# A minibinder against a bacterial SprT-like protein

Our starting design was an 80-residue minibinder, two helices joined by a loop, set against a bacterial SprT-like domain-containing protein.

The target: MTQLQLPLFPTDTFKSIIKRIRRPAPQSPPDQLSNRALKDVWLRLRKRYFPGRPDIDEYQVVWSRRAQKRTLASCNIESKRVTVARELNYKEHFIWLEPLLFHEMCHAYLEDRISGKNGKIAWHGKEFKALEKLHPGSRRLDQWIKKGGWSSAVRSDRAKRAHIKRKLLTVR

The starting binder: NEEQEAQLDEAEERYEEYVDKYGDENEEYFDMIDQLLDLLEDYGGFGGSAAFTATDEDFQEIVDVIRQLFDQIEEEAAQQ

Structure prediction before any mutation:
């Protein structure tokens, strides 16, 4: 809590709004992995490829809460936070999680800033490219993206969530 | 309307920036903001539904609370 002179605390106003306007949160698509599942992959990759850098274990690794428009994942070196797009949280895409997280881990290892939503410049020079190639899945991930795999995943997620939402709004 | 779309876009942009910066320590606040953003999106997509009767005054109240929650996150970060 702050010492501000606000007439109401925003958390109380939030509760009032939710009770008045919205029913319980909508259901997620089935068979989704937890943030812990991502973290387990991150820890395994760090131990395997960068055993001398246990500090990388400090990164929080999470699924995005909201739809991602332009990026499959991001790594923020200052906040030590890696976010993976929720559009990949479907079984047909789980094969990409290891090479994708390894890509982000290369940024954590080199301590480069990674571009976020707006395509900010990220360092992908010779050293990064040499590190990225250490993971055998990196090339197949790049090919999948080039052939429109990410665009298809974004459309599929949006369609599935829209279907679930329509079902919730038509009940009763 | 165009003003409401701009307010939603602004709030979503701020969400992306702040969750990257402050997400570790403020998960409850980001969960609240996320639910409020869903309501704003539903207002634009499902207005007039029998299950969703929010008004323009409700829309503005939600925007204001989102801004207050962002301000709270920033204030708490500054105290560290």
């Amino acid at each position: 809590m702050t010492q501000l002179q606000l007439p109401l605390f925003p958390t109380d106003t939030f509760k009032s709004i939710i009770k008045r306007i919205r029913r319980p949160a909508p259901q997620s698509p089935p068979d989704q992995l937890s943030n812990r599942a991502l973290k387990d992959v991150w820890l395994r990759l760090r131990k395997r490829y960068f055993p001398g850098r246990p500090d990388i274990d400090e990164y929080q690794v999470v699924w995005s809460r909201r739809a991602q428009k332009r990026t499959l994942a991001s790594c923020n070196i200052e906040s030590k936070r890696v976010t993976v797009a929720r559009e990949l949280n479907y079984k047909e895409h789980f094969i990409w999680l290891e090479p994708l997280l390894f890509h982000e881990m290369c940024h954590a290892y080199l301590e480069d800033r990674i571009s976020g939503k707006n395509g900010k410049i990220a360092w992908h020079g010779k050293e990064f490219k040499a590190l990225e190639k250490l993971h055998p899945g990196s090339r197949r991930l790049d090919q999948w993206i080039k052939k429109g795999g990410w665009s298809s995943a974004v459309r599929s997620d949006r369609a599935k969530r829209a279907h679930i939402k329509r079902k919730l709004l038509t009940v009763r | 309307n165009e003003e409401q779309e701009a307010q939603l876009d602004e709030a979503e942009e701020r969400y992306e920036e702040y969750v990257d910066k402050y997400g570790d320590e403020n998960e409850e606040y980001f969960d609240m903001i996320d639910q409020l953003l869903d309501l704003l999106e539903d207002y634009g997509g499902f207005g007039g539904s029998a299950a969703f009767t929010a008004t323009d005054e409700d829309f503005q109240e939600i925007v204001d609370v989102i801004r207050q929650l962002f301000d709270q996150i920033e204030e708490e970060a500054a105290q560290q």

The binder's long first helix presented acidic side chains to the target's R65, R66, R81 and K165. Its loop rested against the target's I21, and both helices met the target's helix around F14 and I17.

Every structure and effect we'll discuss came from computer prediction, with nothing measured. Each design was an edited copy of the best binder so far, which we'll call the parent.

## The loop and the target's strands

Relative to the parent, A54G was predicted to bind worse. In the binder's loop, alanine had rested against the target's I21, which glycine only grazed, and the binder's F46 also lost the target's L169. Removing the methyl group probably cost a hydrophobic contact and loosened the loop.

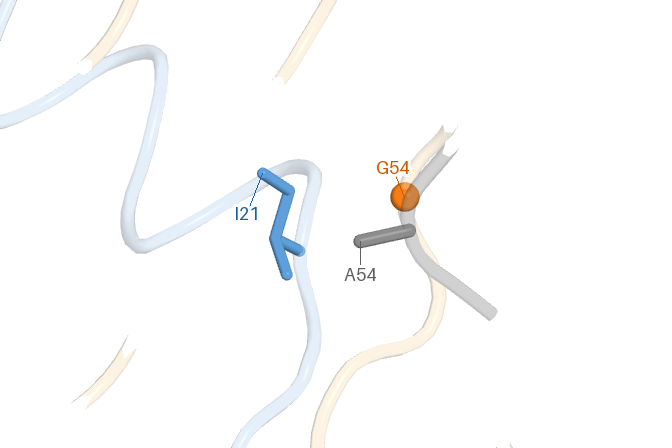
A54G beside the target's I21, with the old side chain gray, the new one orange and target residues blue. In every panel, a dashed line is a polar contact in that particular model; only those that persist from model to model count as bonds in the text.

The variant with D24N, A50E and T53S bound better in the prediction. In the first helix, aspartate 24 had formed a salt bridge with the target's R81. Asparagine, which can donate hydrogen bonds as well as accept them, bonded to R81 and the backbone of the target's S79 and K80. Loop positions 50 and 53 had been idle; now glutamate brushed the target's R22 and serine hydrogen-bonded to its backbone. The credit can't be divided, but all three edits entered the new parent.

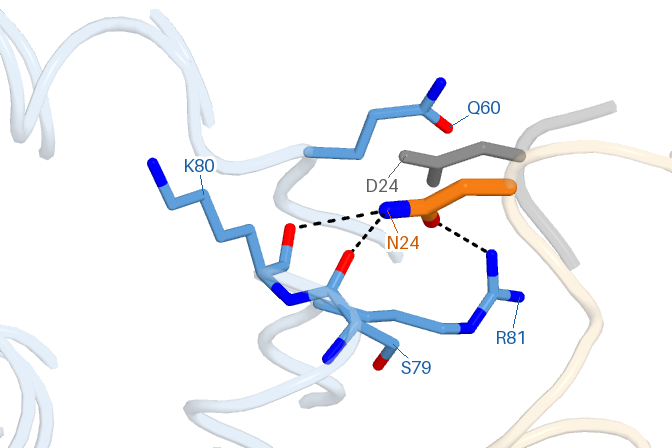
D24N with the target's Q60, S79, K80 and R81.

When N24D, M32Q, G45E and L69F went in, predicted affinity fell. Aspartate traded asparagine's hydrogen bonds for the old salt bridge, and glutamine 32 kept the target's F14 but lost T11. Glutamate 45 skimmed the target's K165, while residue 69 moved from the target's P10 to F9. The lost bonds are one plausible cause among several.

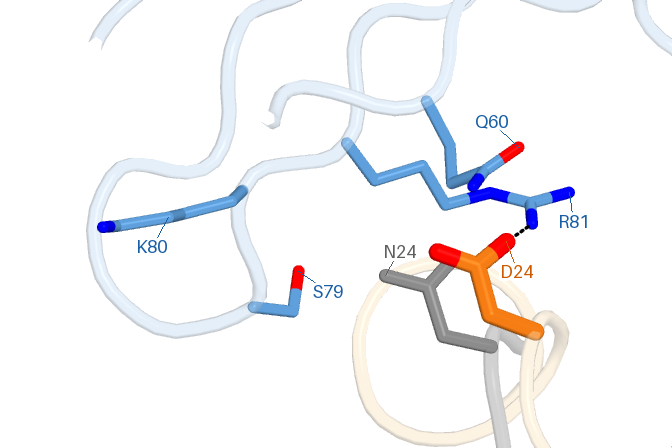
N24D with the target's Q60, S79, K80 and R81.

## Along the two helices

For this binder, D31F was computed to be about neutral. The first-helix aspartate had paired with the target's R65, and phenylalanine lay against that arginine instead. Perhaps the ring's contact made up for the lost salt bridge. The parent stayed.

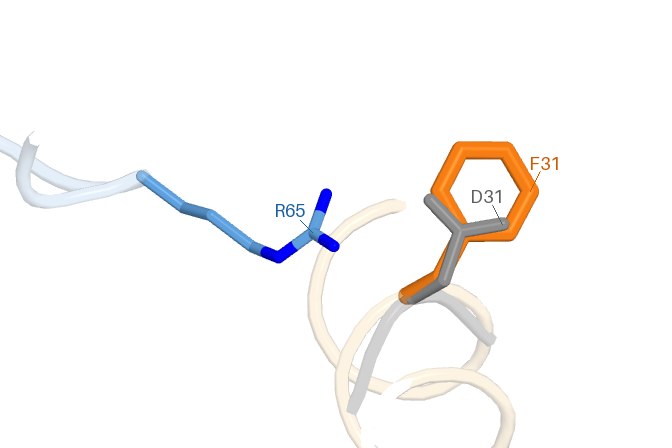
D31F beside the target's R65.

Compared with the parent, V65T was expected to bind better, and it was carried forward. Threonine sat in the second helix against the target's T13 and I17, just as valine had. It is similar in size and more polar, but the contacts don't explain the gain.

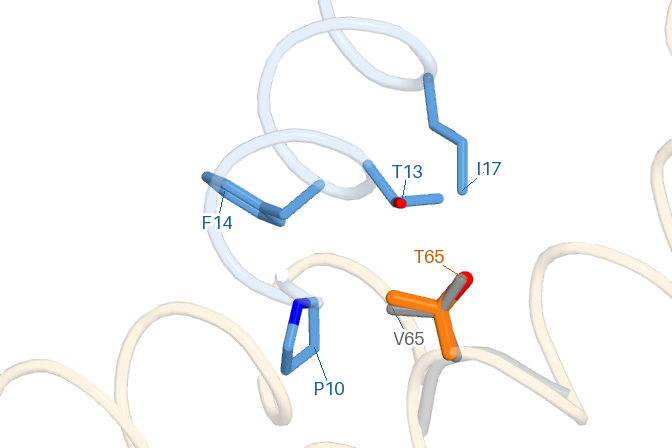
V65T with the target's P10, T13, F14 and I17.

The N24D, F46Y and E57D variant was modelled as binding far worse. Position 24 again lost its hydrogen bonds to the target's backbone. Tyrosine 46 gave up phenylalanine's contacts with the target's K165 and L169, perhaps because its hydroxyl fitted poorly there, and the binder's F52 lost the target's R23. Position 57 was out of contact either way, so suspicion falls on the other two edits.

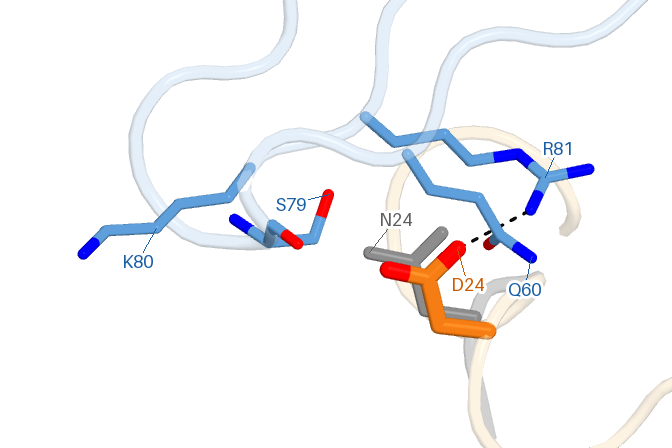
N24D with the target's Q60, S79, K80 and R81.

## The first helix and the target's basic residues

With E12L, L37M, E41F and F52T in the binder, predicted affinity dropped sharply. Both glutamates had formed salt bridges with the target's R66, and leucine 37 had leaned on it too. In the loop, phenylalanine 52 had covered the target's I21 and R23. The variant couldn't be placed reliably, so we can only infer that losing those charges, that ring or both mattered.

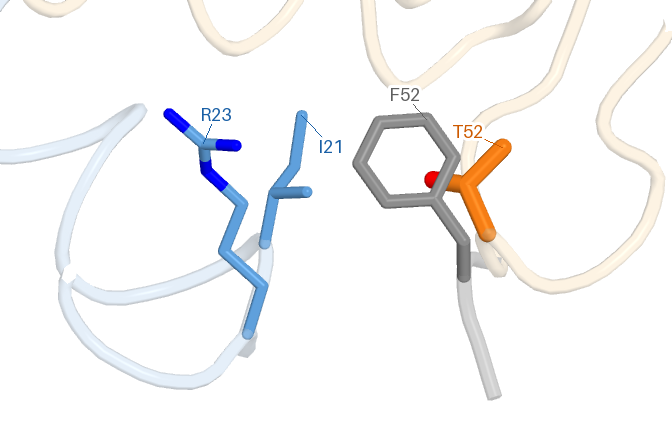
F52T, laid onto the earlier design's pose, with the target's I21 and R23.

Together, D34W, E41K and F46K greatly hindered predicted binding. Two acidic partners of the target's R66 disappeared, and lysines arrived where the parent had faced the target's R66 and K165. Repulsion between like charges is a reasonable guess, though the new arrangement was too uncertain to read.

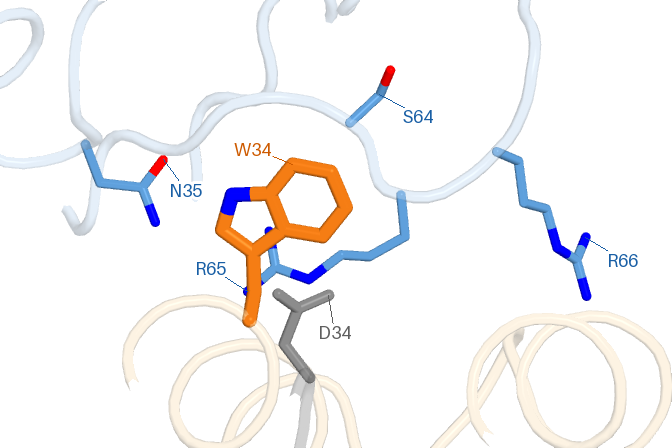
D34W with the target's N35, S64, R65 and R66.

Relative to the parent, D9E was expected to bind about the same. Neither acid made lasting contact with the target from this early position in the first helix, and the charge was unchanged. The edit wasn't kept here.

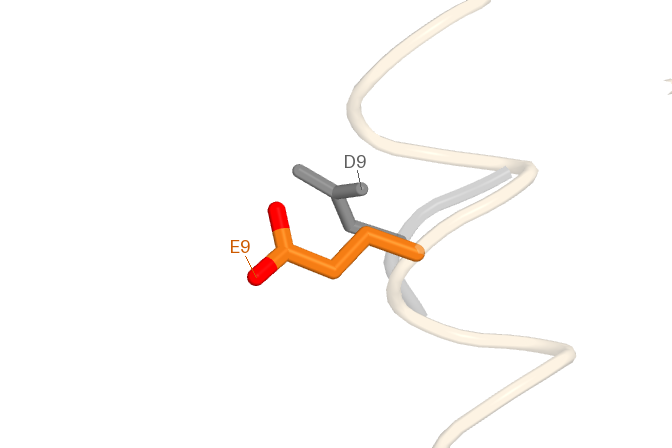
D9E, with no target residue close enough to be drawn.

The E16F, V19I and L36K variant bound far worse in the prediction. Phenylalanine settled against the target's R66, which glutamate had only brushed, and isoleucine added contact with the target's R81. But lysine 36 scarcely reached the target's F14 and lost I17, both of which leucine had covered, and the binder shifted. A charge in that hydrophobic patch may have outweighed the additions.

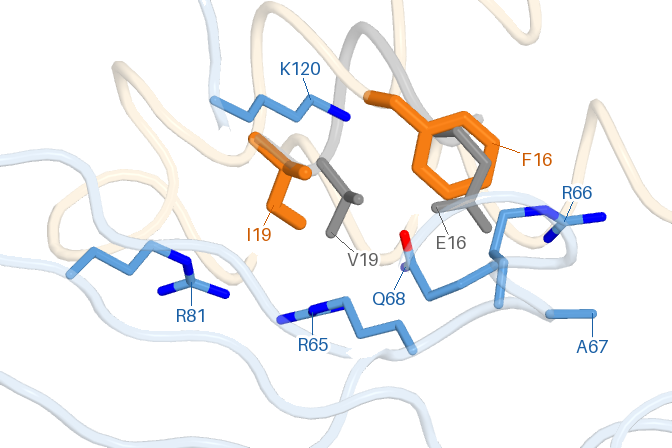
E16F and V19I with target residues including R65, R66, Q68 and R81.

When G45E went in alone, predicted affinity held. Where glycine had offered no contact at the end of the first helix, glutamate formed a salt bridge with the target's K165. Such a pair may gain little over contact with water. The parent was unchanged.

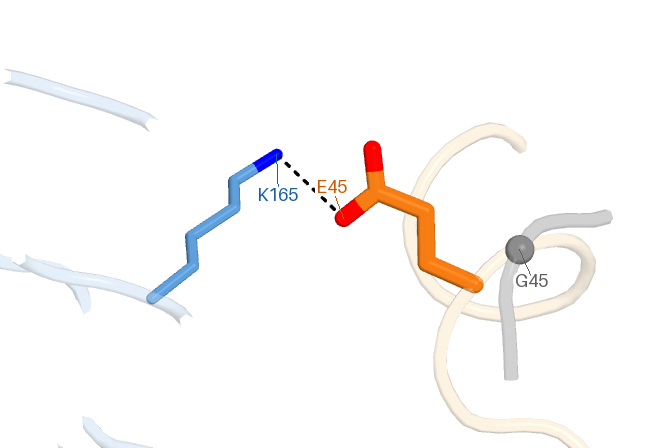
G45E beside the target's K165.

For this binder, D20K, G23K, M32V and D34Y were predicted to hinder binding severely, and no dependable placement emerged. Aspartate 20 had hydrogen-bonded to the target's N76 and S79, glycine 23 had sat near its R81, methionine 32 had covered its T11 and F14, and aspartate 34 had held its R66. Removing two acids and adding two lysines probably suited this basic surface poorly.

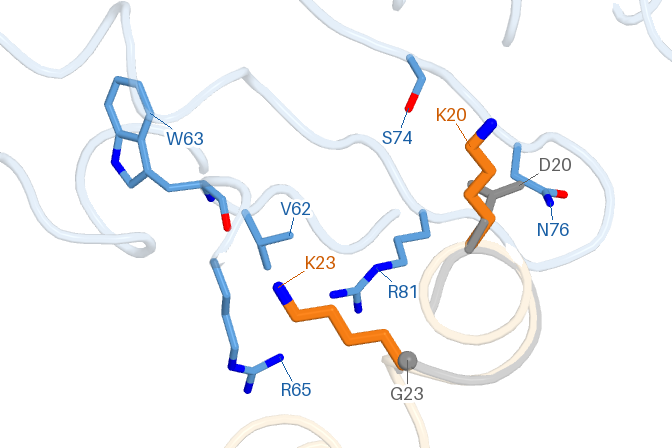
D20K and G23K, laid onto the earlier design's pose, with target residues including R65, N76 and R81.

Against the parent, K21S, M32D and D38Q were expected to bind far worse. Lysine 21 had been only marginally involved. However, a charge replaced the methionine beside the target's F14, and glutamine removed an acid paired with the target's R66. Either could have mattered, but the binder's position was too uncertain to tell.

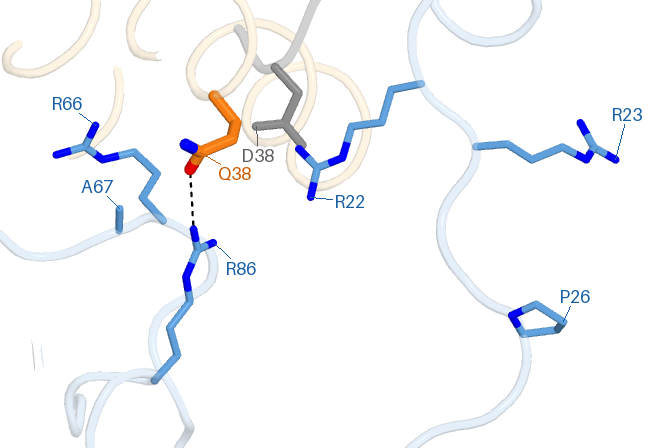
D38Q with target residues including R22, R23 and R66.

## The loop and its flanking helices

The D9E, G45E, A51L and L69F variant was computed to bind better and became the parent. In the loop, alanine 51 had just grazed the target's R22 and L169, whereas leucine nestled against P24 and L169. In the second helix, phenylalanine 69 extended leucine's contact with the target's P10 to T11 and F14. Glutamate 45 touched the target's K165, and glutamate 9 stayed clear. Since each glutamate had been neutral alone, the larger hydrophobic residues are the likelier cause, though neither was tested separately.

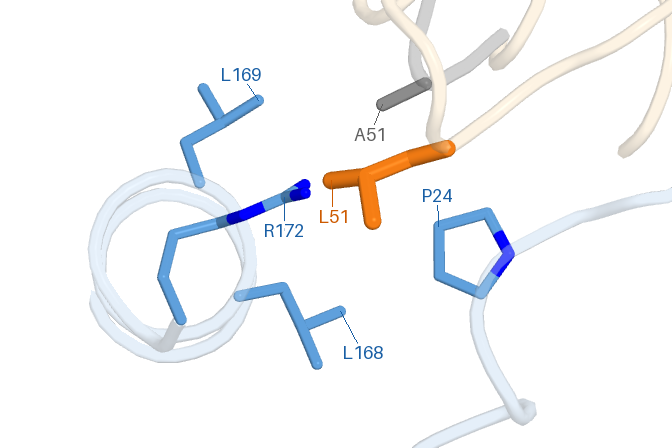
A51L with the target's P24, L168, L169 and R172.

When N24L, D34E, D38S and E45A went in, predicted affinity fell steeply, leaving no trustworthy arrangement to inspect. Leucine's side chain couldn't supply asparagine's hydrogen bonds. Serine removed a charge facing the target's R66, glutamate 34 lengthened another, and alanine shortened the side chain that had reached the target's K165. Several losses may have added up.

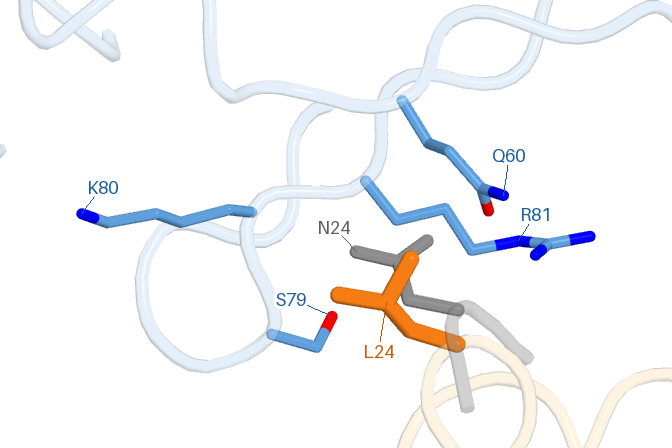
N24L with the target's Q60, S79, K80 and R81.

In combination, N24W, L51D and T65Q strongly hindered modelled binding. Tryptophan lost asparagine's hydrogen bonds and only skimmed the target's Q60 and R81. Aspartate 51 kept the target's L169 but lost P24, and glutamine 65 exchanged the target's P10 for F14. The binder's E27 lost its salt bridges too. Bulk at a polar site and charge at a hydrophobic one are both plausible causes.

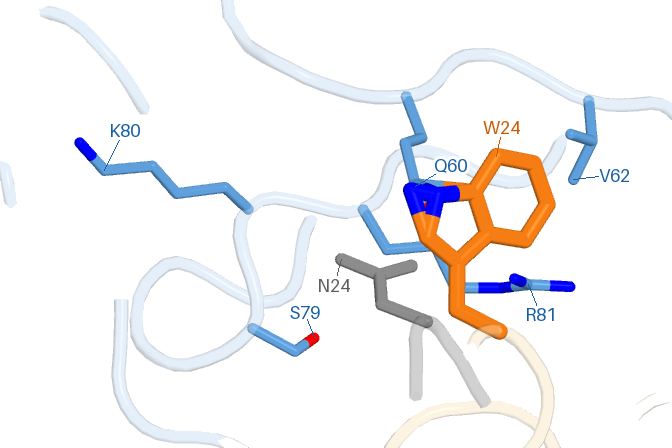
N24W with the target's Q60, V62, S79, K80 and R81.

Relative to the parent, G23Q, D42Y and E45D were predicted to bind worse. Glutamine hydrogen-bonded to the target's R81, which glycine had hardly reached. Tyrosine 42 met the target's R23 and P24, where aspartate had merely brushed K165, and aspartate 45 added a salt bridge to that lysine. Meanwhile, the binder's V19 lost its backbone bond to R81, and its D20 changed partners. The new contacts may have come at the expense of better ones.

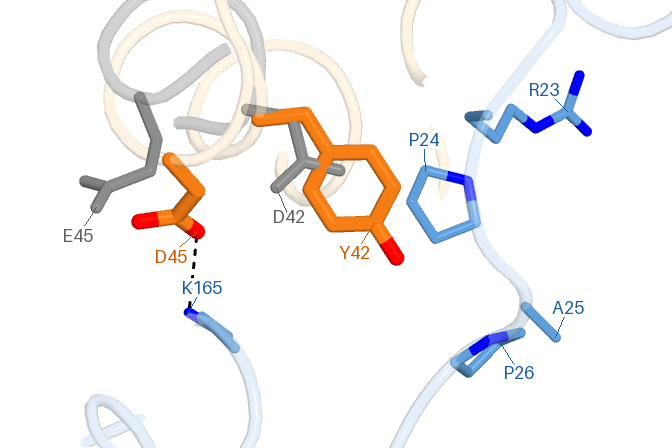
D42Y and E45D with target residues including R23, P24 and K165.

The T65I variant was also modelled as binding worse. Threonine had touched the target's P10 and T13; isoleucine kept T13 but met F9 and F14 instead of P10. Nearby, the binder's Q35, E61 and Q68 lost contacts with the same stretch of the target. The larger side chain probably disturbed the fit.

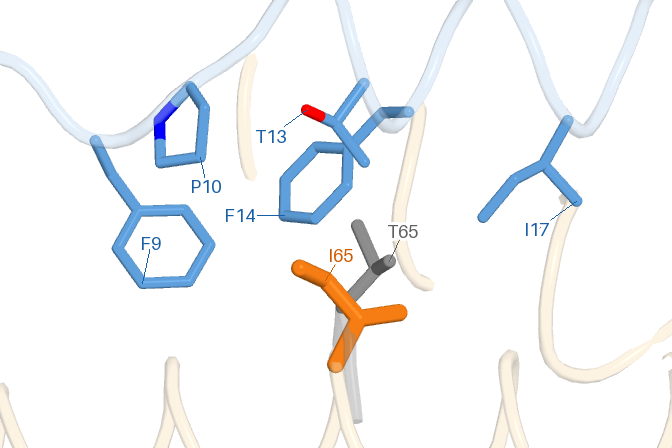
T65I with the target's F9, P10, T13, F14 and I17.

## The whole interface

The best design carried D9E, D24N, G45E, A50E, A51L, T53S, V65T and L69F. It was predicted to bind far better than the start, with a confidently modelled interface.

Its sequence: NEEQEAQLEEAEERYEEYVDKYGNENEEYFDMIDQLLDLLEDYGEFGGSELFSATDEDFQEIVDTIRQFFDQIEEEAAQQ

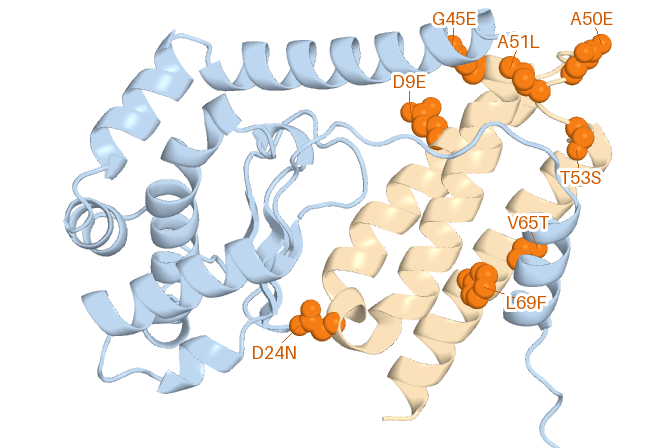
The final complex, with the target pale blue, the binder pale orange and side chains that differ from the start as orange spheres.

So what did this target want? The predictions favored an acidic first helix, with the binder's E12, D34, D38 and E41 around the target's R66. Beside the target's strands, they favored D20 and the hydrogen-bonding N24 on the binder.

They also favored hydrophobic binder residues in two places: M32, L36 and F69 around the target's F14, and F46, L51, F52 and A54 against the target's I21 to P24 and L169. The binder's S53 added bonds to the target's backbone, and at position 65 a compact threonine did best.

Much of this rests on grouped edits, but the predictions argued against lysines facing the basic surface, charges in the hydrophobic patches, glycine at binder position 54 and larger residues at 65. An extra salt bridge was not, by itself, enough to improve predicted binding.